# Reshaping a nanobody against a helical FCD domain surface

A glycine interrupts the side chains along one helix of the target, an FCD domain-containing protein from Micrococcaceae, leaving a small gap in a surface of charged and aliphatic residues. The starting nanobody lay across that spot. Nothing here rests on a binding measurement; every structure and effect was predicted.

Target sequence: MRRRLAIETYAAVQIDTQEETLTGLQSIVDQMRRAADVGVLQDVNELDLKFHELLVRSADSTHALQIWNNVQPRIRMQIYKLSARHSAIQDIPQEHQELVDAFRSNDKELIKERVKDHIIGSAQRLLSKENDSA

Starting nanobody: QVQLQESGGGSVQAGGSLKLSCAASGRVPIIMAMGWFRQAPGQDREFVATIDVISRGEYADSVKGRFTISRDNAKNTGYLQMNSLKPEDTAVYYCAADAGDISRDESKYKYWGQGTQVTVSS

Structure prediction before any mutation:
């Protein structure tokens, strides 16, 4: 989690100068919403991963991309576990819409906080559901 | 910053098949939507097919069941498999791409190839 947070925050605070990247992230959110509307959770999960991959790639950093590639299999597994337990599939695209809205705000402190809440919140939700099952 | 190059066009008899390719170069990770449009002589350019970043496609009614759009993100290449071709499919076929969502509307695509001719003989 710490390395994911670092590389996504690094990318996110620079994204305000990249309108085409912002358009791409919004497109992914719109696609997630449509997949959620028809209940195709696998598509929502794949789009979730593509969202974060595009974000990291936007930083144009070999080191950030290498870290992403190393952690991506764990991130994919966590996304699939969380979504399998989610009772409100539409919350997933909504959480990502909130990130895009923050990115467009040009408020770097807001952006840092929202990325942290998104990444840490998903991890805490996964741990809570595992404990409830015990 | 994205350049598109179509290939695979040519002449074929009615009932035949062709596969078009669209190779993208430049800032290709930004491409979320790829599309195919066609223009026959004396007609407006019309939508054929479009595909999103996770390979879900949409088609014009006139080509459903005969054409299949696909993409290989690792190769930054889109494809249009055209089966059961008819003389009415004769046109210049254009590849299009955009950073936004898929659309049937050609004005929504920022990047365009130069086109490849498809001719279907009776």

Numbering runs sequentially along each chain, without an antibody scheme. The nanobody's CDR1 covered target Gly24 and Ile28, its CDR2 met the helix carrying Asp43 and Leu47, and its CDR3 reached from Glu20 to Arg34. Each candidate was compared with the parent sequence, the best design up to that point. Substituted residues always belong to the binder, and the partners they touch belong to the target.

## Ile30→Arg, Arg56→Asn and Asp101→Glu

Ile30 in CDR1 rested against Glu20, and Arg56 in CDR2 formed a salt bridge with Asp43. Asp101 in CDR3 paired with Arg34 and hydrogen-bonded through its backbone to Ser27. The predicted result was a loss relative to the parent sequence. No reliable binding mode emerged. Removing one ion pair while lengthening a partner in another may have been costly, but the effects could not be separated.

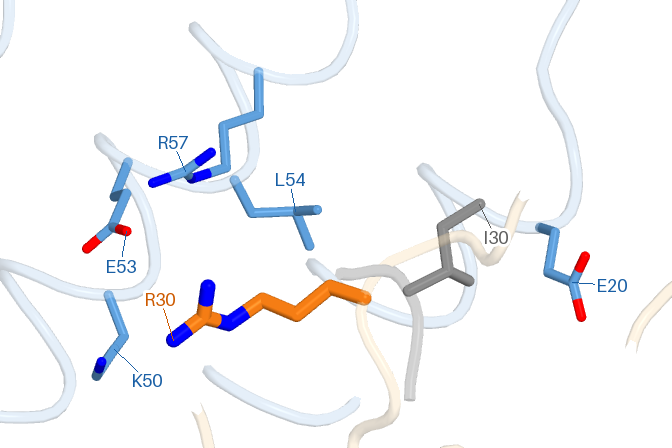
Ile30→Arg overlaid on the parent pose near target Glu20, Leu54 and Arg57, with the old side chain gray, the new one orange and target residues blue. Only one of the repeated predictions is pictured each time, with dashes for its possible hydrogen bonds; the description keeps to bonds found in a majority of the models.

## Asp52→Ser, Ile54→Tyr and Arg56→Ser

Within CDR2, Asp52 grazed Gln31, Ile54 lay against Asp43, Glu46 and Leu47, and Arg56 paired with Asp43. The binder bearing these substitutions underperformed the parent in the prediction, and its placement was uncertain. Serine could not replace the arginine's charge, and tyrosine may have been too bulky for the isoleucine's seat.

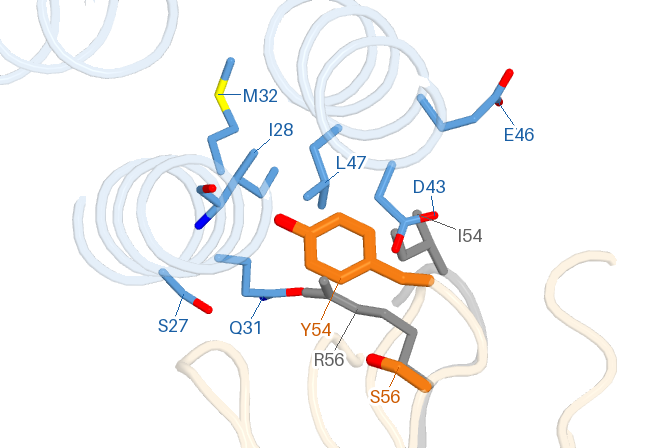
Ile54→Tyr and Arg56→Ser overlaid on the parent pose near target Asp43, Glu46 and Leu47.

## Ile30→Tyr and Arg56→Tyr

Tyrosines replaced the isoleucine beside Glu20 and the arginine paired with Asp43. The swap was expected to leave a weaker binder, and no dependable complex was obtained. Like the preceding candidates, this one gave up the positive charge facing Asp43, a plausible shared cause.

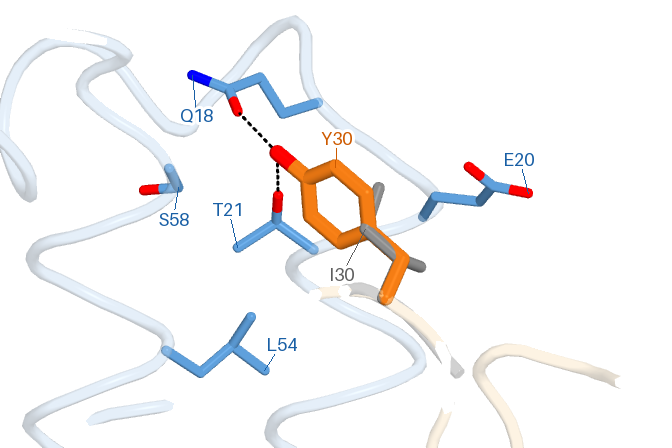
Ile30→Tyr with target Glu20, Thr21 and Leu54.

## Met32→Phe

Met32 in CDR1 lay over Gly24 and Ile28. Weaker binding was computed for phenylalanine, with no well-defined pose. The gap above a glycine can accept a flexible chain, but a rigid ring probably fitted poorly so close to the helix.

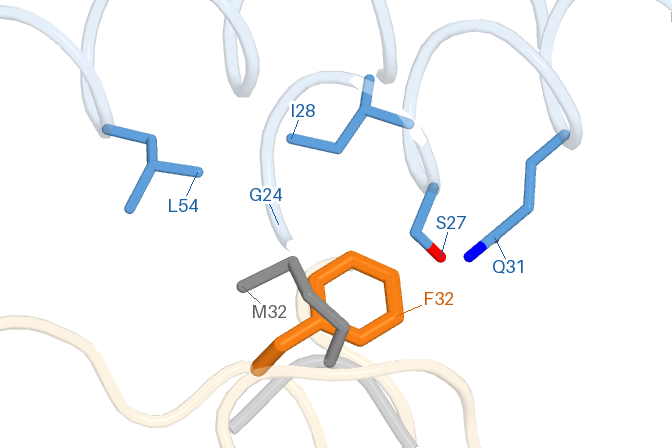
Met32→Phe with target Gly24, Ser27, Ile28 and Gln31.

## Val53→Ile

Val53 in CDR2 made only glancing contact with Gln31 and Leu47. Per the model, isoleucine probably enhanced recognition of the target, and it was carried forward. The longer side chain leaned on Lys50, presumably reaching the hydrocarbon stem of the lysine while keeping valine's branched shape.

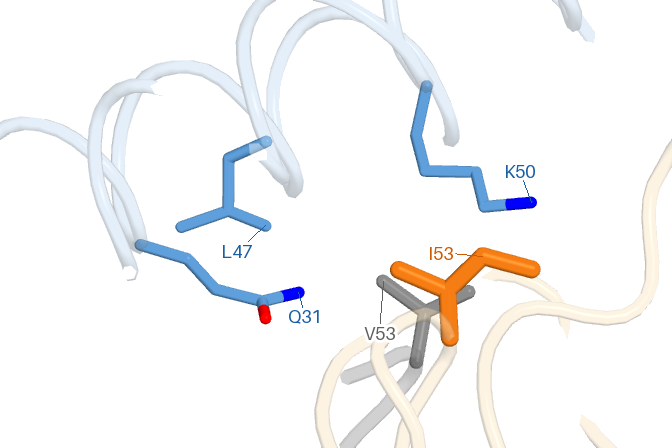
Val53→Ile with target Gln31, Leu47 and Lys50.

## Ile30→Phe and Ile54→Val

This candidate enlarged the residue touching Glu20 and shortened the one against Asp43, Glu46 and Leu47. The predicted result was a large loss relative to the new parent. The binder could not be placed with confidence, and either substitution might have been responsible.

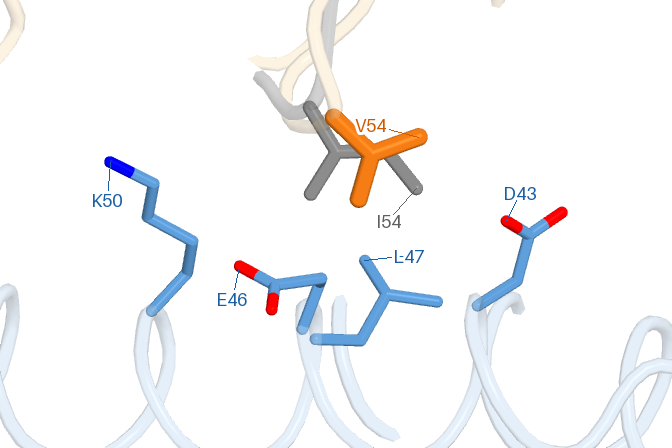
Ile54→Val with target Asp43, Glu46, Leu47 and Lys50.

## Pro29→Gly, Ile30→Phe and Ile54→Val

The same pair, facing Glu20 and the Leu47 patch, was joined by a substitution of CDR1 Pro29, which lay against Arg57. This binder also underperformed the parent in the prediction, though less severely. Glycine may have let the loop relax around the phenylalanine, but the pose remained unresolved.

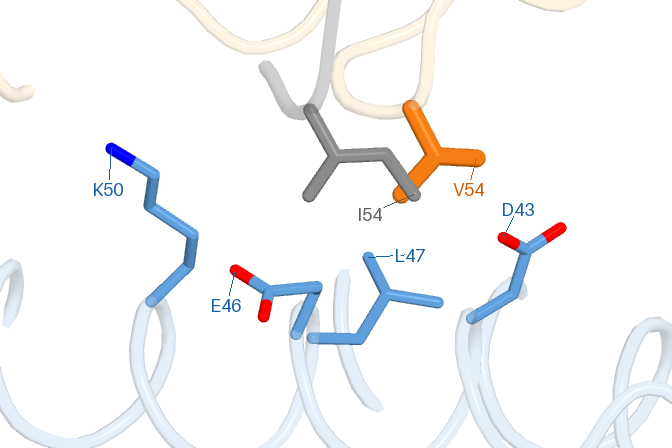
Ile54→Val beside target Asp43, Glu46, Leu47 and Lys50.

## Ile54→Val

Here the isoleucine against Asp43, Glu46 and Leu47 was shortened alone. Swapping in valine was predicted to leave a much weaker binder, with no settled orientation. One carbon thus mattered greatly in this background, perhaps because the interface had little support elsewhere.

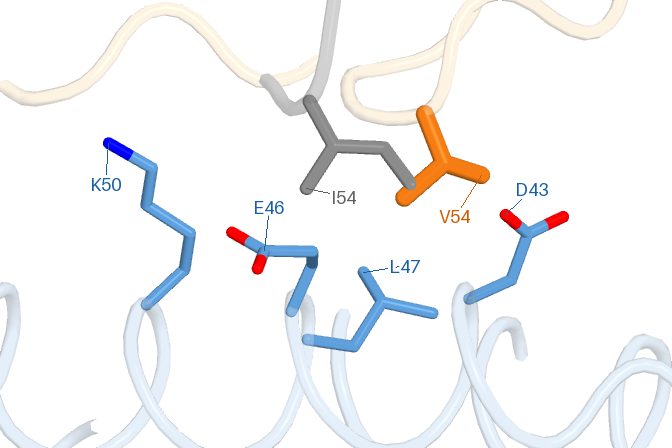
Ile54→Val and target residues Asp43, Glu46, Leu47 and Lys50.

## Met32→Gln, Ala99→Arg and Ser107→Glu

In the current parent, Met32 touched Ile28. In CDR3, Ala99 sat against Glu20 and Ser107 had no consistent partner. Tighter binding was computed for the trio, which became the parent.

Gln32 kept the Ile28 contact and added hydrogen bonds to Gln31 and the backbone of Gly24. Arg99 formed a salt bridge with Glu20, while Glu107 stayed clear of the target. Binder Asp101 lost hydrogen bonds to Ser27 and Gln31. The new polar contacts probably outweighed that cost, though no substitution could be credited individually.

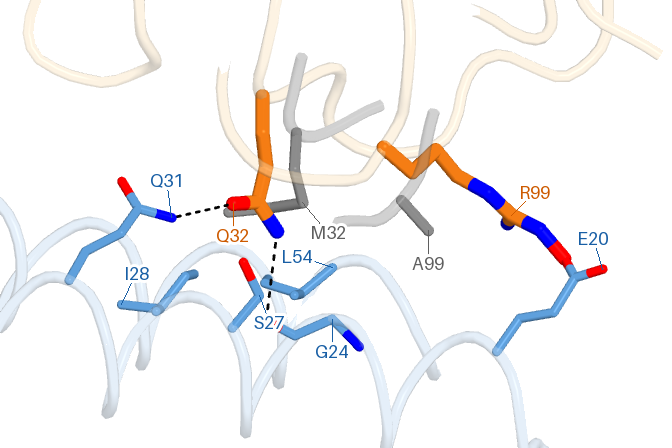
Met32→Gln and Ala99→Arg with target Glu20, Gly24, Ile28 and Gln31.

## Ile53→Val and Arg56→Phe

Ile53 leaned on Lys50, and Arg56 both lay against Asp43 and paired with its charge. Per the model, these substitutions probably impaired recognition. The binder adopted another pose, with Val53 against Leu47 and Lys50, and Phe56 against Arg57. Losing the salt bridge may have released CDR2, although the return to valine could also have contributed.

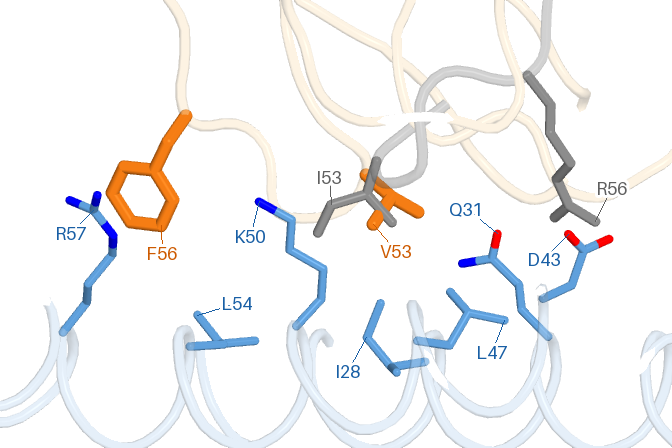
Ile53→Val and Arg56→Phe with target Asp43, Leu47, Lys50 and Arg57.

## Ile53→Val and Arg56→Tyr

The residues facing Lys50 and Asp43 were replaced again, now with tyrosine at binder position 56. The prediction was a loss relative to the parent. The pose again shifted, with Val53 on Leu47 and Lys50, and Tyr56 on Arg57. A hydroxyl evidently did not make up for the missing charge.

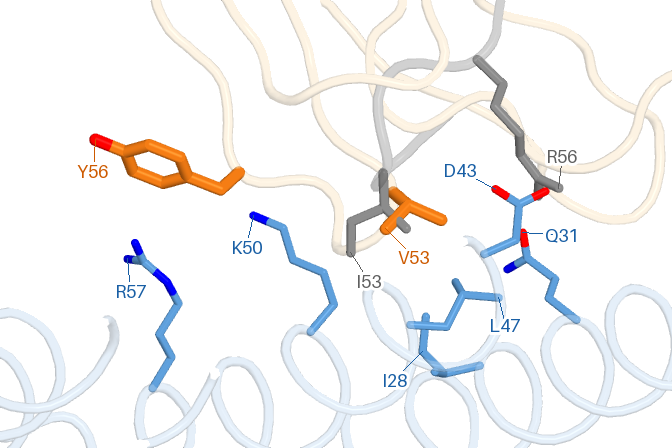
Ile53→Val and Arg56→Tyr with target Asp43, Leu47, Lys50 and Arg57.

## Ile54→Val alongside Gln32 and Arg99

Ile54 still contacted Asp43, Glu46 and Leu47 when it was shortened in the updated parent. The valine binder fell far short of that parent in the prediction and lacked a credible pose. The added polar contacts were apparently not enough to make the smaller residue tolerable.

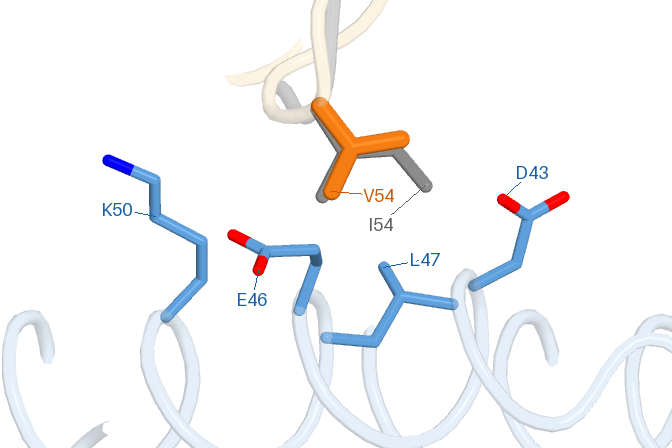
Ile54→Val overlaid on the parent pose near target Asp43, Glu46, Leu47 and Lys50.

## Pro29→Ser and Ile30→Phe

By now Pro29 had no steady partner, and Ile30 rested on target Leu54. Swapping in serine and phenylalanine was predicted to give a stronger binder, and both were kept. Phe30 spread across Glu20, Thr21 and Leu54, Ser29 brushed Leu54 and Arg57, and binder Arg27 gained a salt bridge with Glu20. The ring probably covered more surface, perhaps helped by a loop freed from proline.

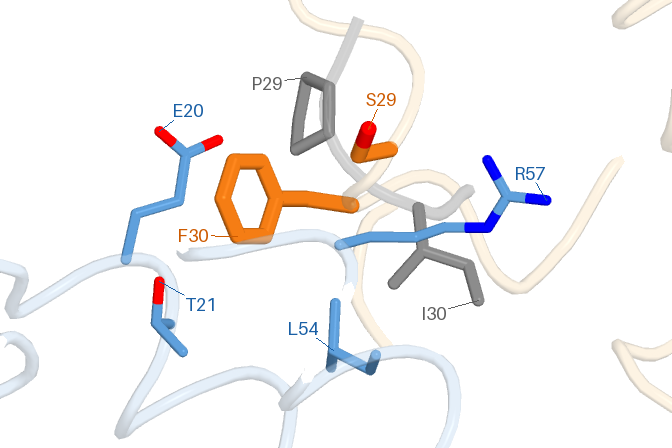
Pro29→Ser and Ile30→Phe near target Glu20, Thr21, Leu54 and Arg57, with the old binder overlaid on the new pose.

## Phe30→Arg

Arginine alone replaced the ring lying across Glu20, Thr21 and Leu54. Weaker binding was computed. Arg30 hydrogen-bonded to Gln18 and Thr21 and formed a salt bridge with Glu20, but it no longer touched Leu54. Exposed polar contacts compete with water, and these probably could not repay the lost hydrophobic packing.

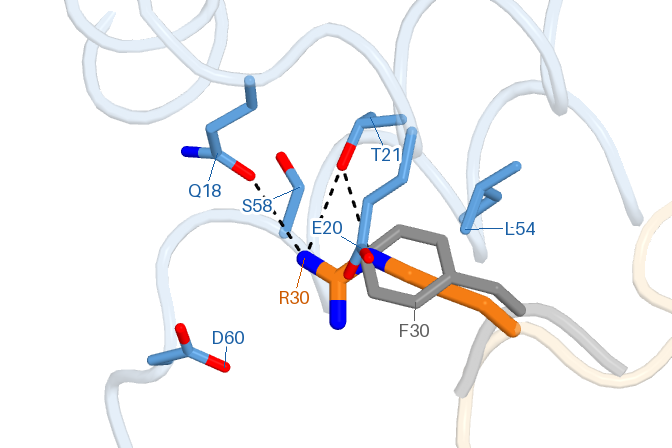
Phe30→Arg with target Gln18, Glu20, Thr21 and Leu54.

## Ile54→Phe, Gly100→Tyr and Asp101→Asn

Ile54 sat on Asp43, Glu46 and Leu47. In CDR3, Gly100 skimmed Ser27, and Asp101 touched Gln31 and paired with Arg34. Per the model, the combination probably impaired recognition severely, and no trustworthy pose remained. Crowding by either ring and loss of the charge opposite Arg34 were all plausible causes.

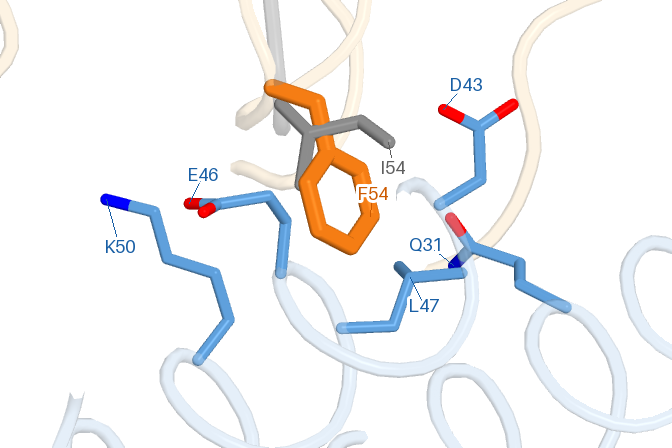
Ile54→Phe overlaid on the parent pose near target Asp43, Glu46 and Leu47.

## Ser29→Gly and Ile54→Val

Ser29 lightly touched Leu54 and Arg57, while Ile54 retained its contacts with Asp43, Glu46 and Leu47. The predicted result was a gain over the parent, and both substitutions were carried forward.

Gly29 grazed Lys50 and Arg57, and Val54 kept Asp43 and Leu47. Binder Asp52 settled against Gln31 and gained a salt bridge with Arg34. Phe30 exchanged Glu20 and Thr21 for Arg57, and binder Arg27 lost its bridge to Glu20.

This rearrangement suggested that valine suited a slightly reseated binder. Gly29, Phe30 and Val54 had fared poorly together before Gln32, Arg99 and Glu107 arrived, so the benefit apparently depended on the combination.

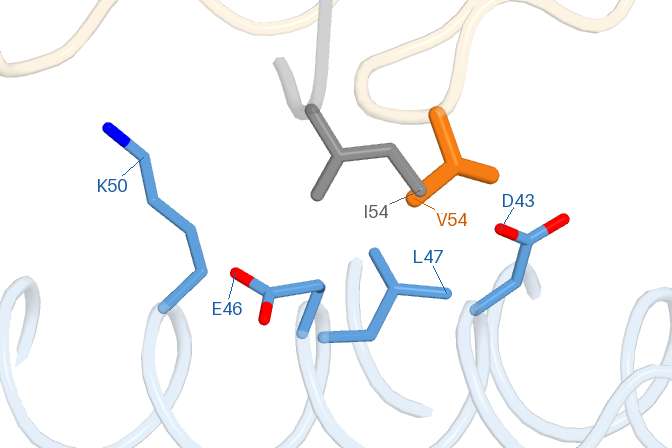
Ile54→Val shown with target Asp43, Glu46, Leu47 and Lys50.

## Gln32→Ala, Arg99→Ala and Glu107→Ser

Gln32 touched Ile28 and hydrogen-bonded to Ser27, Gln31 and the Gly24 backbone. Arg99 paired with Glu20, and Glu107 had no stable partner. The binder bearing these substitutions underperformed the parent by a wide predicted margin.

Ala32 offered only a backbone hydrogen bond to Gln31. Ala99 touched Glu20 without a salt bridge and bonded through its backbone to Ser27. Elsewhere in the binder, Phe30 slid from Arg57 toward Gly24 and Ile28, Arg56 left Ala35, and Asp101 traded its Ser27 bond for one to Gln31. These adjustments seemingly could not replace the lost polar anchors.

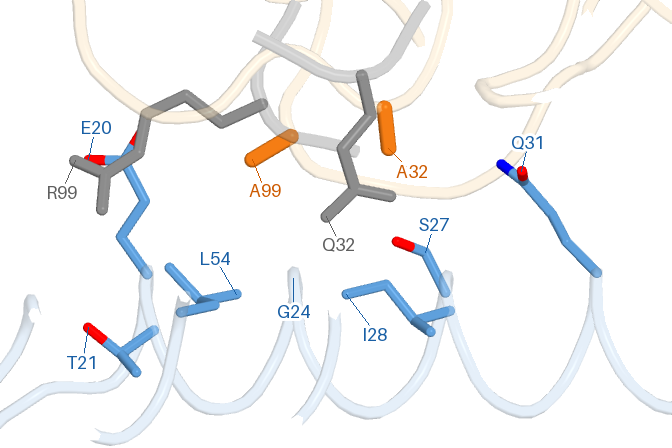
Gln32→Ala and Arg99→Ala with target Glu20, Gly24, Ser27 and Gln31.

## Gln32→Ala

This candidate removed only the glutamine that engaged Gly24, Ser27, Ile28 and Gln31. Alanine was predicted to leave a weaker binder, though by less than the triple substitution. Ala32 made just the backbone bond to Gln31, Phe30 again moved into the vacated area, and Arg56 left Ala35. The backbone bond to Ser27 passed from Asp101 to Arg99.

The glutamine side chain therefore contributed in its own right. The milder loss suggested that Arg99 did too, since Glu107 had no steady contact.

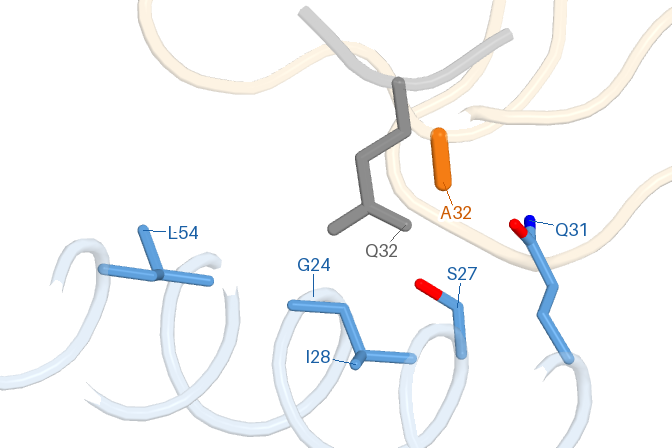
Gln32→Ala with target Gly24, Ser27, Ile28 and Gln31.

## What this target wants from a binder

The best design carried Pro29→Gly, Ile30→Phe, Met32→Gln, Val53→Ile, Ile54→Val, Ala99→Arg and Ser107→Glu. It was predicted to bind far better than the start, with a confidently modelled interface.

Final nanobody: QVQLQESGGGSVQAGGSLKLSCAASGRVGFIQAMGWFRQAPGQDREFVATIDIVSRGEYADSVKGRFTISRDNAKNTGYLQMNSLKPEDTAVYYCAADRGDISRDEEKYKYWGQGTQVTVSS

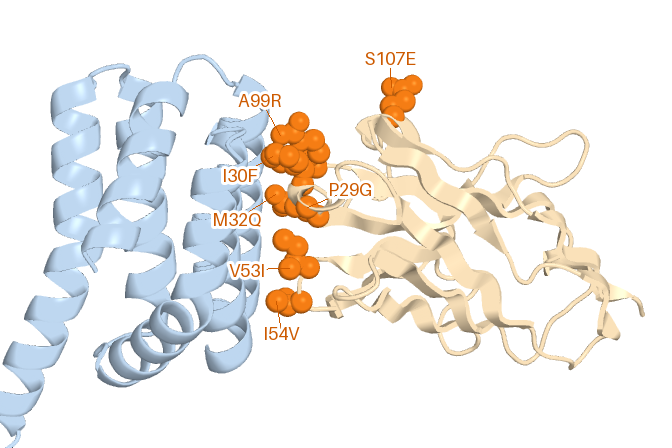
The final complex, with the target pale blue, the binder pale orange and side chains that differ from the start as orange spheres.

The predictions favored a slim polar residue over the target's glycine, with binder Gln32 bonding to the Gly24 backbone, Ser27 and Gln31. On either side they favored hydrophobic packing, with Phe30 on target Leu54 and Arg57, and Ile53 on Leu47 and Lys50. Binder position 54 suited a branched aliphatic residue against Asp43 and Leu47, with valine favored only alongside the remodelled CDR1 and CDR3.

Complementary charges completed the modelled interface. Binder Arg56 faced Asp43, Arg99 and Lys110 faced Glu20, and Asp52 and Asp101 faced Arg34, although Asp101 also sat near the like charge of target Asp30. Support for most of these pairs came from contacts or combined substitutions.

The predictions argued against phenylalanine or alanine at binder position 32, arginine in place of Phe30, and shortening Ile54 alone. Every candidate that removed Arg56, replaced Asp101 or put a ring at position 54 also fared worse, though always with other substitutions present.